# Designing a minibinder against a Martelella hemerythrin domain-containing protein

Our target is a hemerythrin domain-containing protein from Martelella.

Target sequence, possibly a single domain: MREPILAENLAPYSALSSTHDTINGLCDALEAVADSLPGNVDRQSCRCLSQTLIPLLERAQQREERQVFPTVRLRSAPASAFERLKNEHFEDLCVAEEASEVLARLARDEEVNKEAAGYLLRGLFTMLRRHIAFESQFVSGLKPPQ

Starting minibinder: PSEEDIRRFEELFEEFGERAPPEDKEILEDIYEILRDLYVSGRLEIEDVEVLGRVLFKAMQARHQ

Predicted structure:
Amino acid sequence: MREPILAENLAPYSALSSTHDTINGLCDALEAVADSLPGNVDRQSCRCLSQTLIPLLERAQQREERQVFPTVRLRSAPASAFERLKNEHFEDLCVAEEASEVLARLARDEEVNKEAAGYLLRGLFTMLRRHIAFESQFVSGLKPPQ
Amino acid sequence: PSEEDIRRFEELFEEFGERAPPEDKEILEDIYEILRDLYVSGRLEIEDVEVLGRVLFKAMQARHQ
């Protein structure tokens, strides 16, 4: 009996690339808002981010935990790396929740400490970019030939 | 949201799906479900979908340069 093996071996890489594209897009949007502060923000972008940041990030993390991490375990990644990655997922969501609230206030033109808001947004996209760079270390051998 | 707005939402998302790299097509289905649920519930406007689409597409293009 013959099984289709090649496509299944590429699924964790595709899931990782897809989640990283999503996260990078969110980071770019967060950076654009942070760069506009303390000046005028694009209130439309703030509203969009305030509604979409958490659902999109949660779904990306779920895909990583379901489809990427099992393969990384099979390639003998240390158990501490998985604990760190899962802890970062939780921490990133916590910061993202705070950022979503701030973005909602900016979208409504409410009073916020714009310096603190900028620091928070930059902290978030920096955390996210560092997280996806760290994840990339564990699946580089799965990258398909170009 | 009106039937016309739903149709516009579907058209925008189909355009993004046609232009996305093959490895991103699976995640676009997840994103579609999330955005549709938010849009139908009234938490997103059609303009929000357009903004997010441009951001995601730009990130996809940058990765493939």

Everything here is computed rather than measured: the structures are predictions, and we infer each edit's effect from how a model rates the interface.

## Glu23Arg + Glu26Arg + Ile27Leu

We begin with Glu23Arg + Glu26Arg + Ile27Leu in the binder's second helix, and predicted affinity decreases. Two acidic side chains turn basic, and isoleucine gives way to its isomer. Neither this mutant nor the starting design docks convincingly, so we have no contacts to explain the result. The starting design remains our baseline.

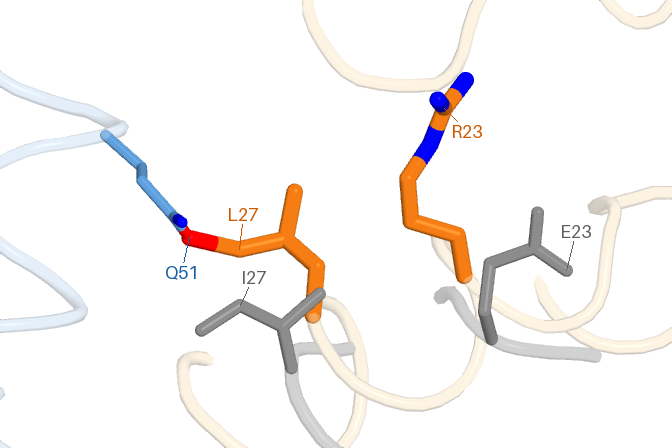
Ile27Leu and Glu23Arg, with the old binder laid onto the new pose and target Gln51 drawn; old side chains are gray, new ones orange and target residues blue. Throughout, dashed lines are the polar contacts of just the one model drawn; the discussion ignores those that don't recur across predictions.

## Leu38His

Further along that helix, Leu38His is predicted to diminish binding. A hydrophobic side chain becomes a polar ring, but the placement is uncertain both before and after, so contacts cannot tell us why that matters. We keep the leucine.

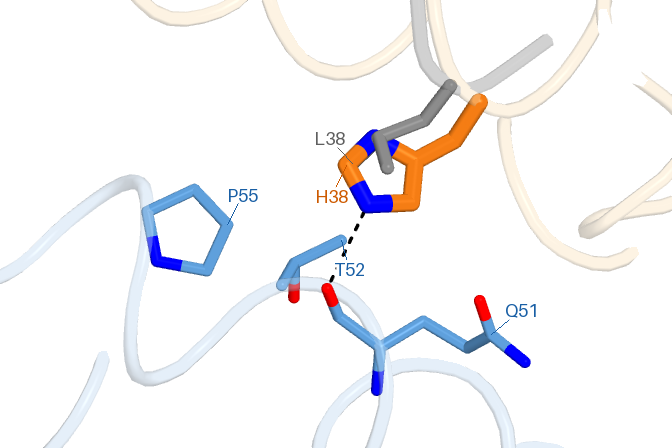
Leu38His, shown with target Gln51, Thr52 and Pro55.

## Ile27Val + Arg63Lys

With Ile27Val + Arg63Lys, the modelled interface improves. Now we have a credible pose to look at. The binder's Val27, in the second helix, rests against target Ser18 and Arg63, while its Lys63, in the third, lies against target Asp21. Valine may fit this spot more easily than the longer isoleucine, and lysine keeps a positive charge beside an acid, but we cannot divide the credit. This mutant becomes the baseline.

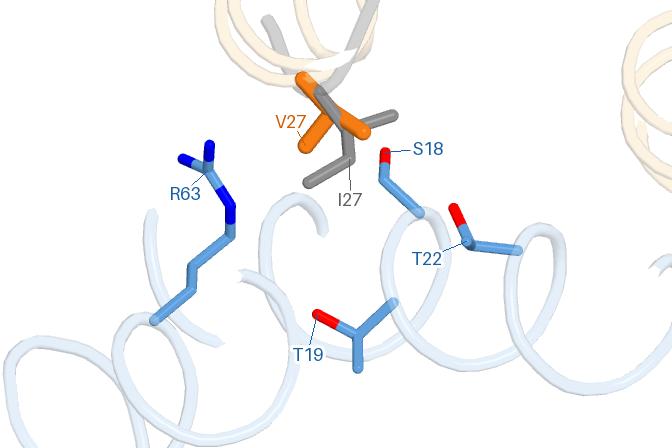
Ile27Val, shown with target Ser18, Thr19, Thr22 and Arg63.

## Asp30Asn + Asp48Asn

Next comes Asp30Asn + Asp48Asn, and predicted affinity decreases sharply. In the baseline, the binder's Asp30 forms salt bridges from the second helix to target Arg59 and Arg63. Its Asp48, on the third helix, pairs with target Arg47, hydrogen-bonds to Gln44 and touches Cys48.

Asparagine keeps roughly the same shape but has no charge, and the mutant no longer settles into a reliable pose. Charge pairing probably helps anchor the binder, though we cannot say which aspartate matters more. Both stay.

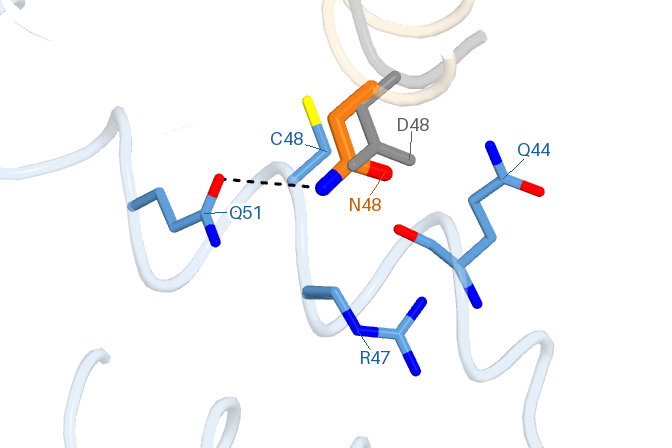
Asp48Asn, shown with target Gln44, Arg47, Cys48 and Gln51.

## Leu56Thr

Leu56Thr is predicted to diminish binding substantially. The binder's Leu56 reaches from the third helix to target Thr22 and Gly25; with threonine, the docking becomes uncertain. Glycine has no side chain, so a partner needs some length to cover it. Threonine is shorter and more polar, and probably leaves that surface poorly filled. The baseline stands.

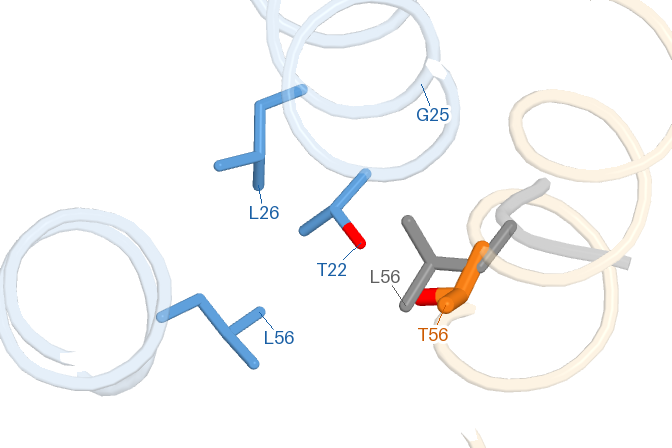
Leu56Thr laid onto the earlier pose, with target Thr22, Gly25, Leu26 and Leu56.

## Val55Ala

One position back, Val55Ala makes the modelled interface deteriorate. The binder's Val55 also sits against target Gly25, and the alanine mutant has no dependable pose. Trimming the side chain may remove useful packing at this point, so we retain valine.

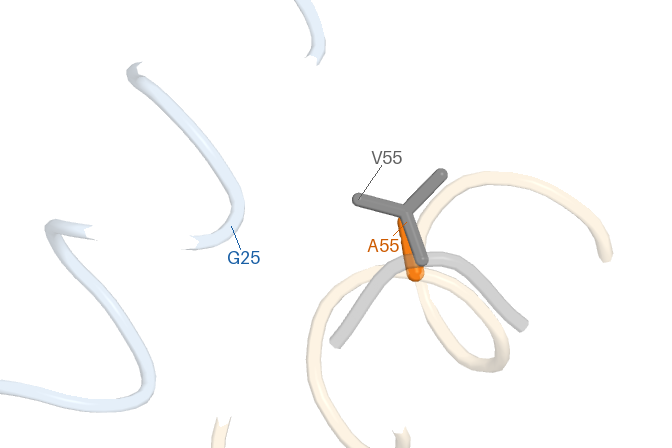
Val55Ala laid onto the earlier pose, with target Gly25.

## Tyr39Leu

Tyr39Leu, late in the second helix, is predicted to boost binding greatly. Yet neither tyrosine nor leucine touches the target consistently. The changes appear elsewhere: binder Leu44 now meets target Arg47, and binder Val51 meets target Gln44. Meanwhile, binder Val27, Ile34 and Leu38 lose contact with target Arg63, Arg59 and Thr52, respectively.

Perhaps leucine changes how the binder's helices settle together, but the contacts alone do not explain the gain. We carry Leu39 into the new baseline.

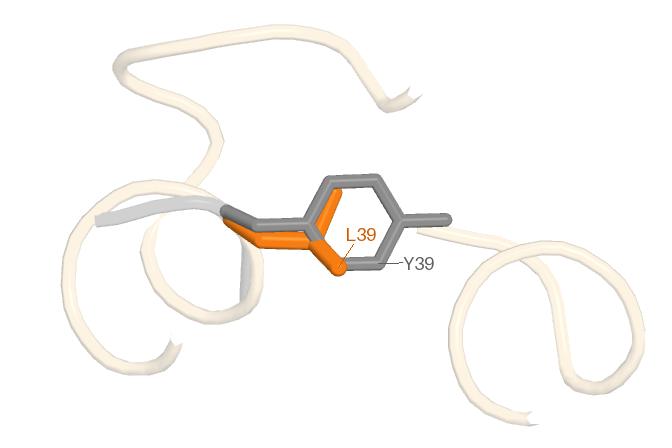
Tyr39Leu, with no target residue close enough to be drawn.

## Leu56Tyr

Now we try Leu56Tyr, and predicted affinity decreases steeply. The binder's leucine currently covers target Gly25 and Leu26. Tyrosine keeps Leu26 and reaches the target's own Leu56, but leaves Gly25. Binder Glu47 and Val51 both lose target Gln44, binder Leu52 loses target Thr52, and binder Asp24 comes near the like-charged target Asp21.

The ring seems too bulky to let the helix lie as before. Together with threonine, this suggests a site that wants a medium-sized hydrophobic side chain. Leucine stays.

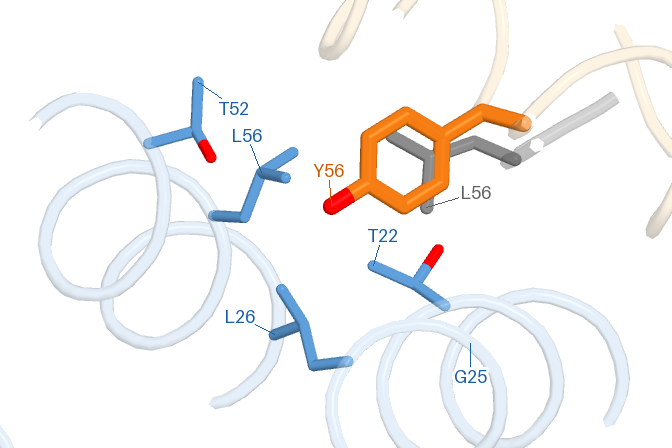
Leu56Tyr, shown with target Thr22, Gly25, Leu26, Thr52 and Leu56.

## Val55Pro

Under Val55Pro, the modelled interface deteriorates severely. In this baseline Val55 has no persistent target contact, and proline makes none either. Proline cannot donate a backbone hydrogen bond, however, so it probably distorts the third helix. Consistent with that, the neighbouring binder Leu56 loses target Leu26, and binder Leu44 loses target Arg47. Binder Val27 and Ile31 pick up some packing, but Asp24 approaches target Asp21. We leave this edit behind.

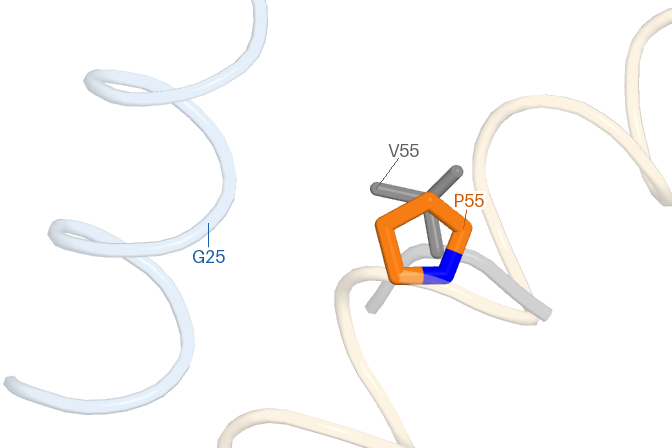
Val55Pro, shown with target Gly25.

## Asp48Leu

What about Asp48Leu? It is predicted to diminish binding heavily. Leucine still touches target Gln44, Arg47 and Cys48, but it cannot supply aspartate's hydrogen bond or salt bridge. Nearby, binder Leu38, Leu44 and Glu47 lose their contacts with target Gln51, Arg47 and Gln44, respectively, while Ile31 and Ile34 gain packing further along.

Here position 48 changes alone, so we have better grounds to infer that occupying this polar site is not enough and that its acid matters. We keep Asp48.

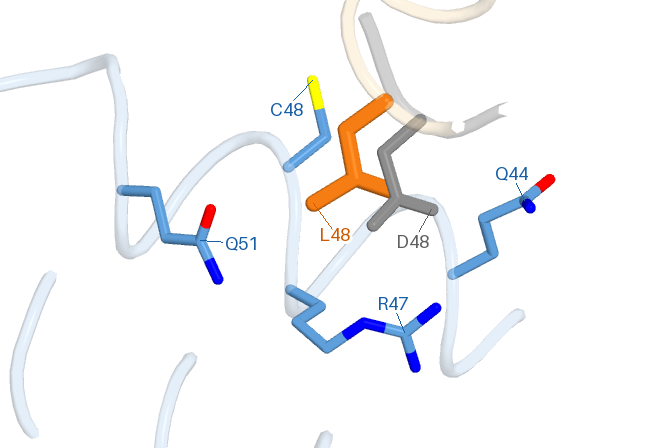
Asp48Leu, shown with target Gln44, Arg47, Cys48 and Gln51.

## Glu26Gly + Ala59Pro

The pair Glu26Gly + Ala59Pro brings a large decrease in predicted affinity. Binder Glu26 has a salt bridge to target Arg63, which glycine replaces with a backbone hydrogen bond. Binder Ala59 only grazes target Asp21 and Gly25, whereas proline presses against Asp21. Binder Leu44 and Val51 also lose their target contacts.

Both new residues tend to destabilize helices, and a charge pair is gone, so either edit could be responsible. Neither is kept.

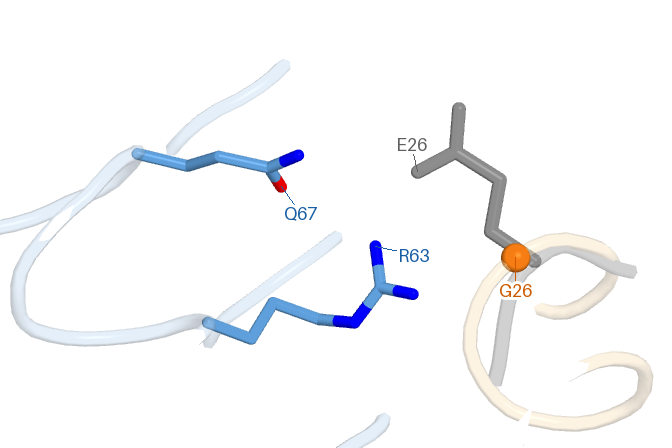
Glu26Gly, shown with target Arg63 and Gln67.

## Pro21Glu + Val51Phe + Lys63Arg

For Pro21Glu + Val51Phe + Lys63Arg, predicted affinity increases. Position 21 lies in a binder loop and makes no lasting target contact with either residue. On the third helix, Phe51 extends valine's contact with target Gln44 to Ser45. Arginine, restored at binder position 63, keeps lysine's salt bridge to target Asp21 and adds packing against Ser17 and Asp21.

Binder Asp48 also gains packing against target Arg47, although Asp24 now sits near target Asp21. Broader coverage by the two larger side chains is a plausible explanation, but no edit is isolated. All three enter the baseline.

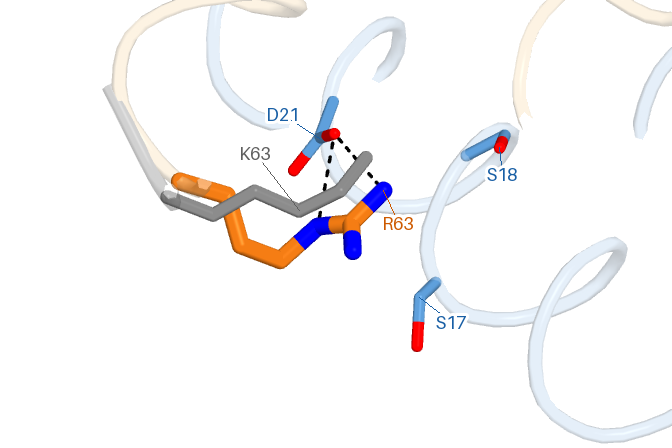
Lys63Arg, shown with target Ser17, Ser18 and Asp21.

## Val27Asp + Phe51Val

With Val27Asp + Phe51Val, the modelled interface deteriorates drastically. Binder Val27 rests on target Ser18 and Phe51 on target Gln44 and Ser45, but the mutant cannot be placed with confidence. Earlier baselines dock with Val51, so suspicion falls on putting a charge into the packing site at 27. That remains an inference, since both change together. We keep Val27 and Phe51.

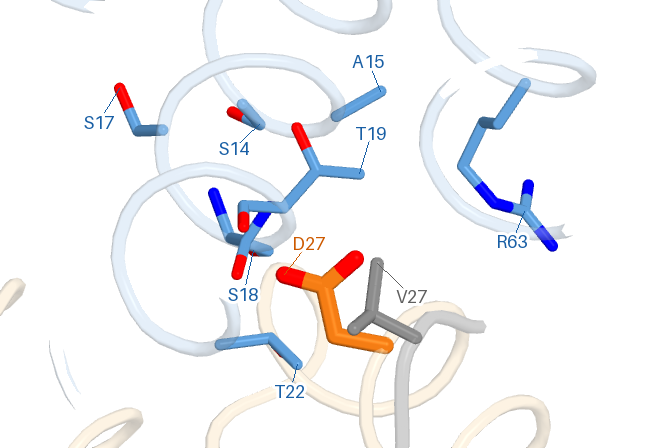
Val27Asp laid onto the earlier pose, with target residues including Ser18, Thr19, Thr22 and Arg63.

## Glu33Asp

Glu33Asp, in the second helix, leaves predicted affinity essentially unchanged. Binder Glu33 forms a salt bridge with target Arg59, while the shorter aspartate makes no regular target contact. That bridge appears dispensable, perhaps because binder Asp30 already pairs with the same arginine. The baseline keeps Glu33.

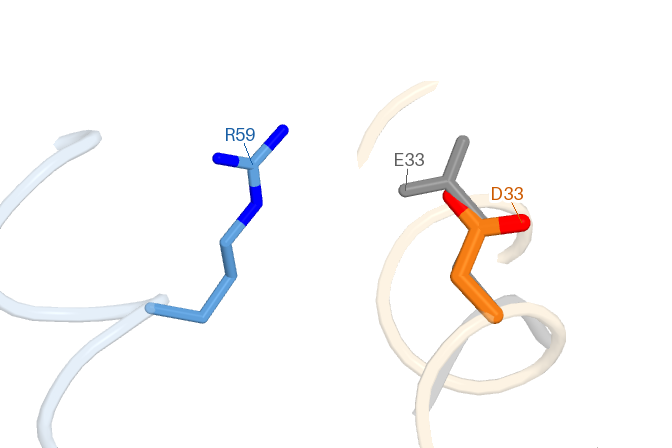
Glu33Asp, shown with target Arg59.

## Arg43Phe

Arg43Phe, in the loop between the second and third helices, is predicted to diminish binding strongly. Both side chains merely brush target Gln51, so the contacts do not account for this. Exchanging a charged residue for an aromatic one might unsettle the loop. We retain arginine.

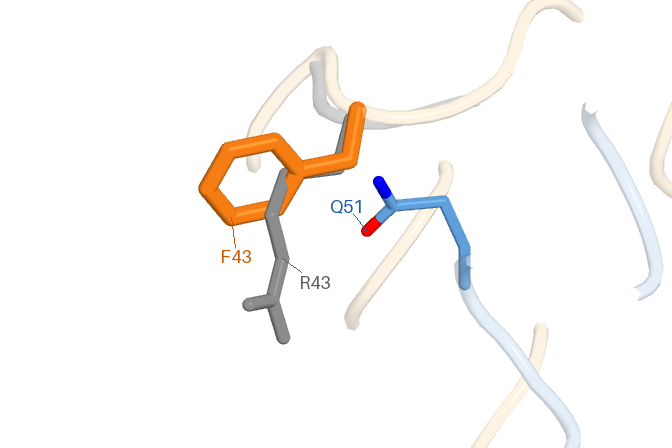
Arg43Phe, shown with target Gln51.

## Asp24Glu + Leu56Ala + Met60Phe

After Asp24Glu + Leu56Ala + Met60Phe, predicted affinity decreases markedly. Binder Glu24 escapes aspartate's close approach to target Asp21, but only touches target Ser18, where aspartate makes a hydrogen bond. Ala56 still meets target Gly25 and Leu26, with much less side chain. Met60 skims target Asp21, and Phe60 skims Ser18 and Thr22 instead.

Binder Glu23 also loses its backbone hydrogen bond to target Ser18, and binder Leu38 and Leu44 lose packing, despite new contacts from Glu26, Val27 and Ile31. Underfilling position 56 would fit the threonine result, but we cannot single it out. The baseline holds.

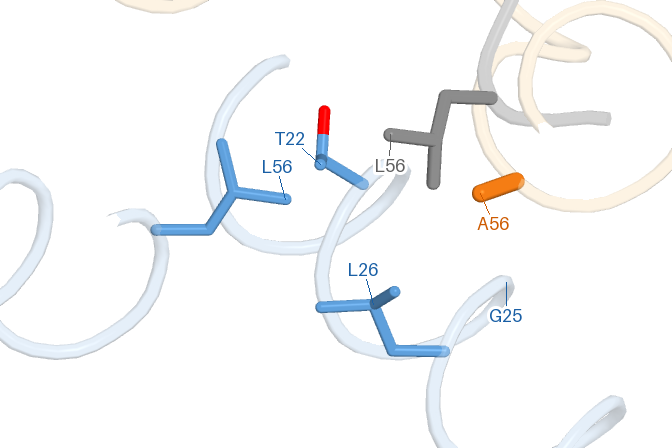
Leu56Ala, shown with target Thr22, Gly25, Leu26 and Leu56.

## What this target wants

Our best design carries Pro21Glu + Ile27Val + Tyr39Leu + Val51Phe, with position 63 back at its original arginine. It docks confidently, and its predicted affinity is far above that of the start.

Final sequence: PSEEDIRRFEELFEEFGERAEPEDKEVLEDIYEILRDLLVSGRLEIEDVEFLGRVLFKAMQARHQ

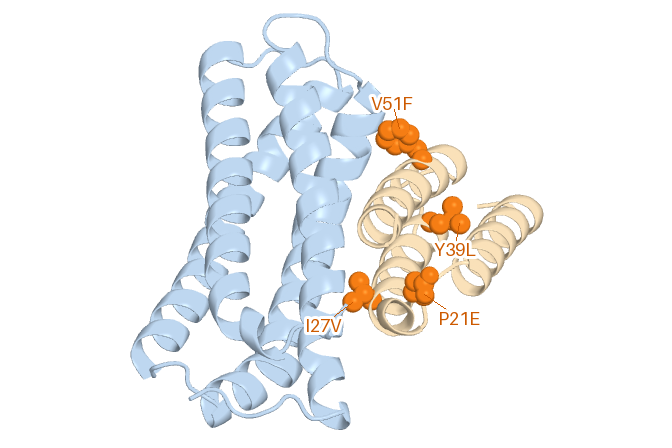
The final complex, with the target pale blue, the binder pale orange and side chains that differ from the start as orange spheres.

The predictions favor a binder whose second and third helices lie against the target's helices with complementary charges. They favor an acid at binder position 48 for target Arg47 and Gln44. Acids at 26 and 30 face target Arg63 and Arg59, though we only see them edited in combinations, and the bridge from Glu33 appears optional. A basic residue at binder position 63 answers target Asp21.

For packing, the predictions favor medium-sized leucine at binder position 56, over target Gly25 and Leu26. The best design also places a small valine at 27 against target Ser18, where binder Glu23 and Asp24 make hydrogen bonds, and phenylalanine at 51 across target Gln44 and Ser45. Binder Ile34, Leu38, Leu44 and Leu52 supply further hydrophobic contact.

The models argue against removing the charge at 48, shrinking or enlarging Leu56, putting proline into the third helix and, less certainly, placing an acid at 27. They also favor Leu39, Arg43 and Val55, which make little or no target contact in the best design, so we should weigh edits beside the interface as carefully as those within it.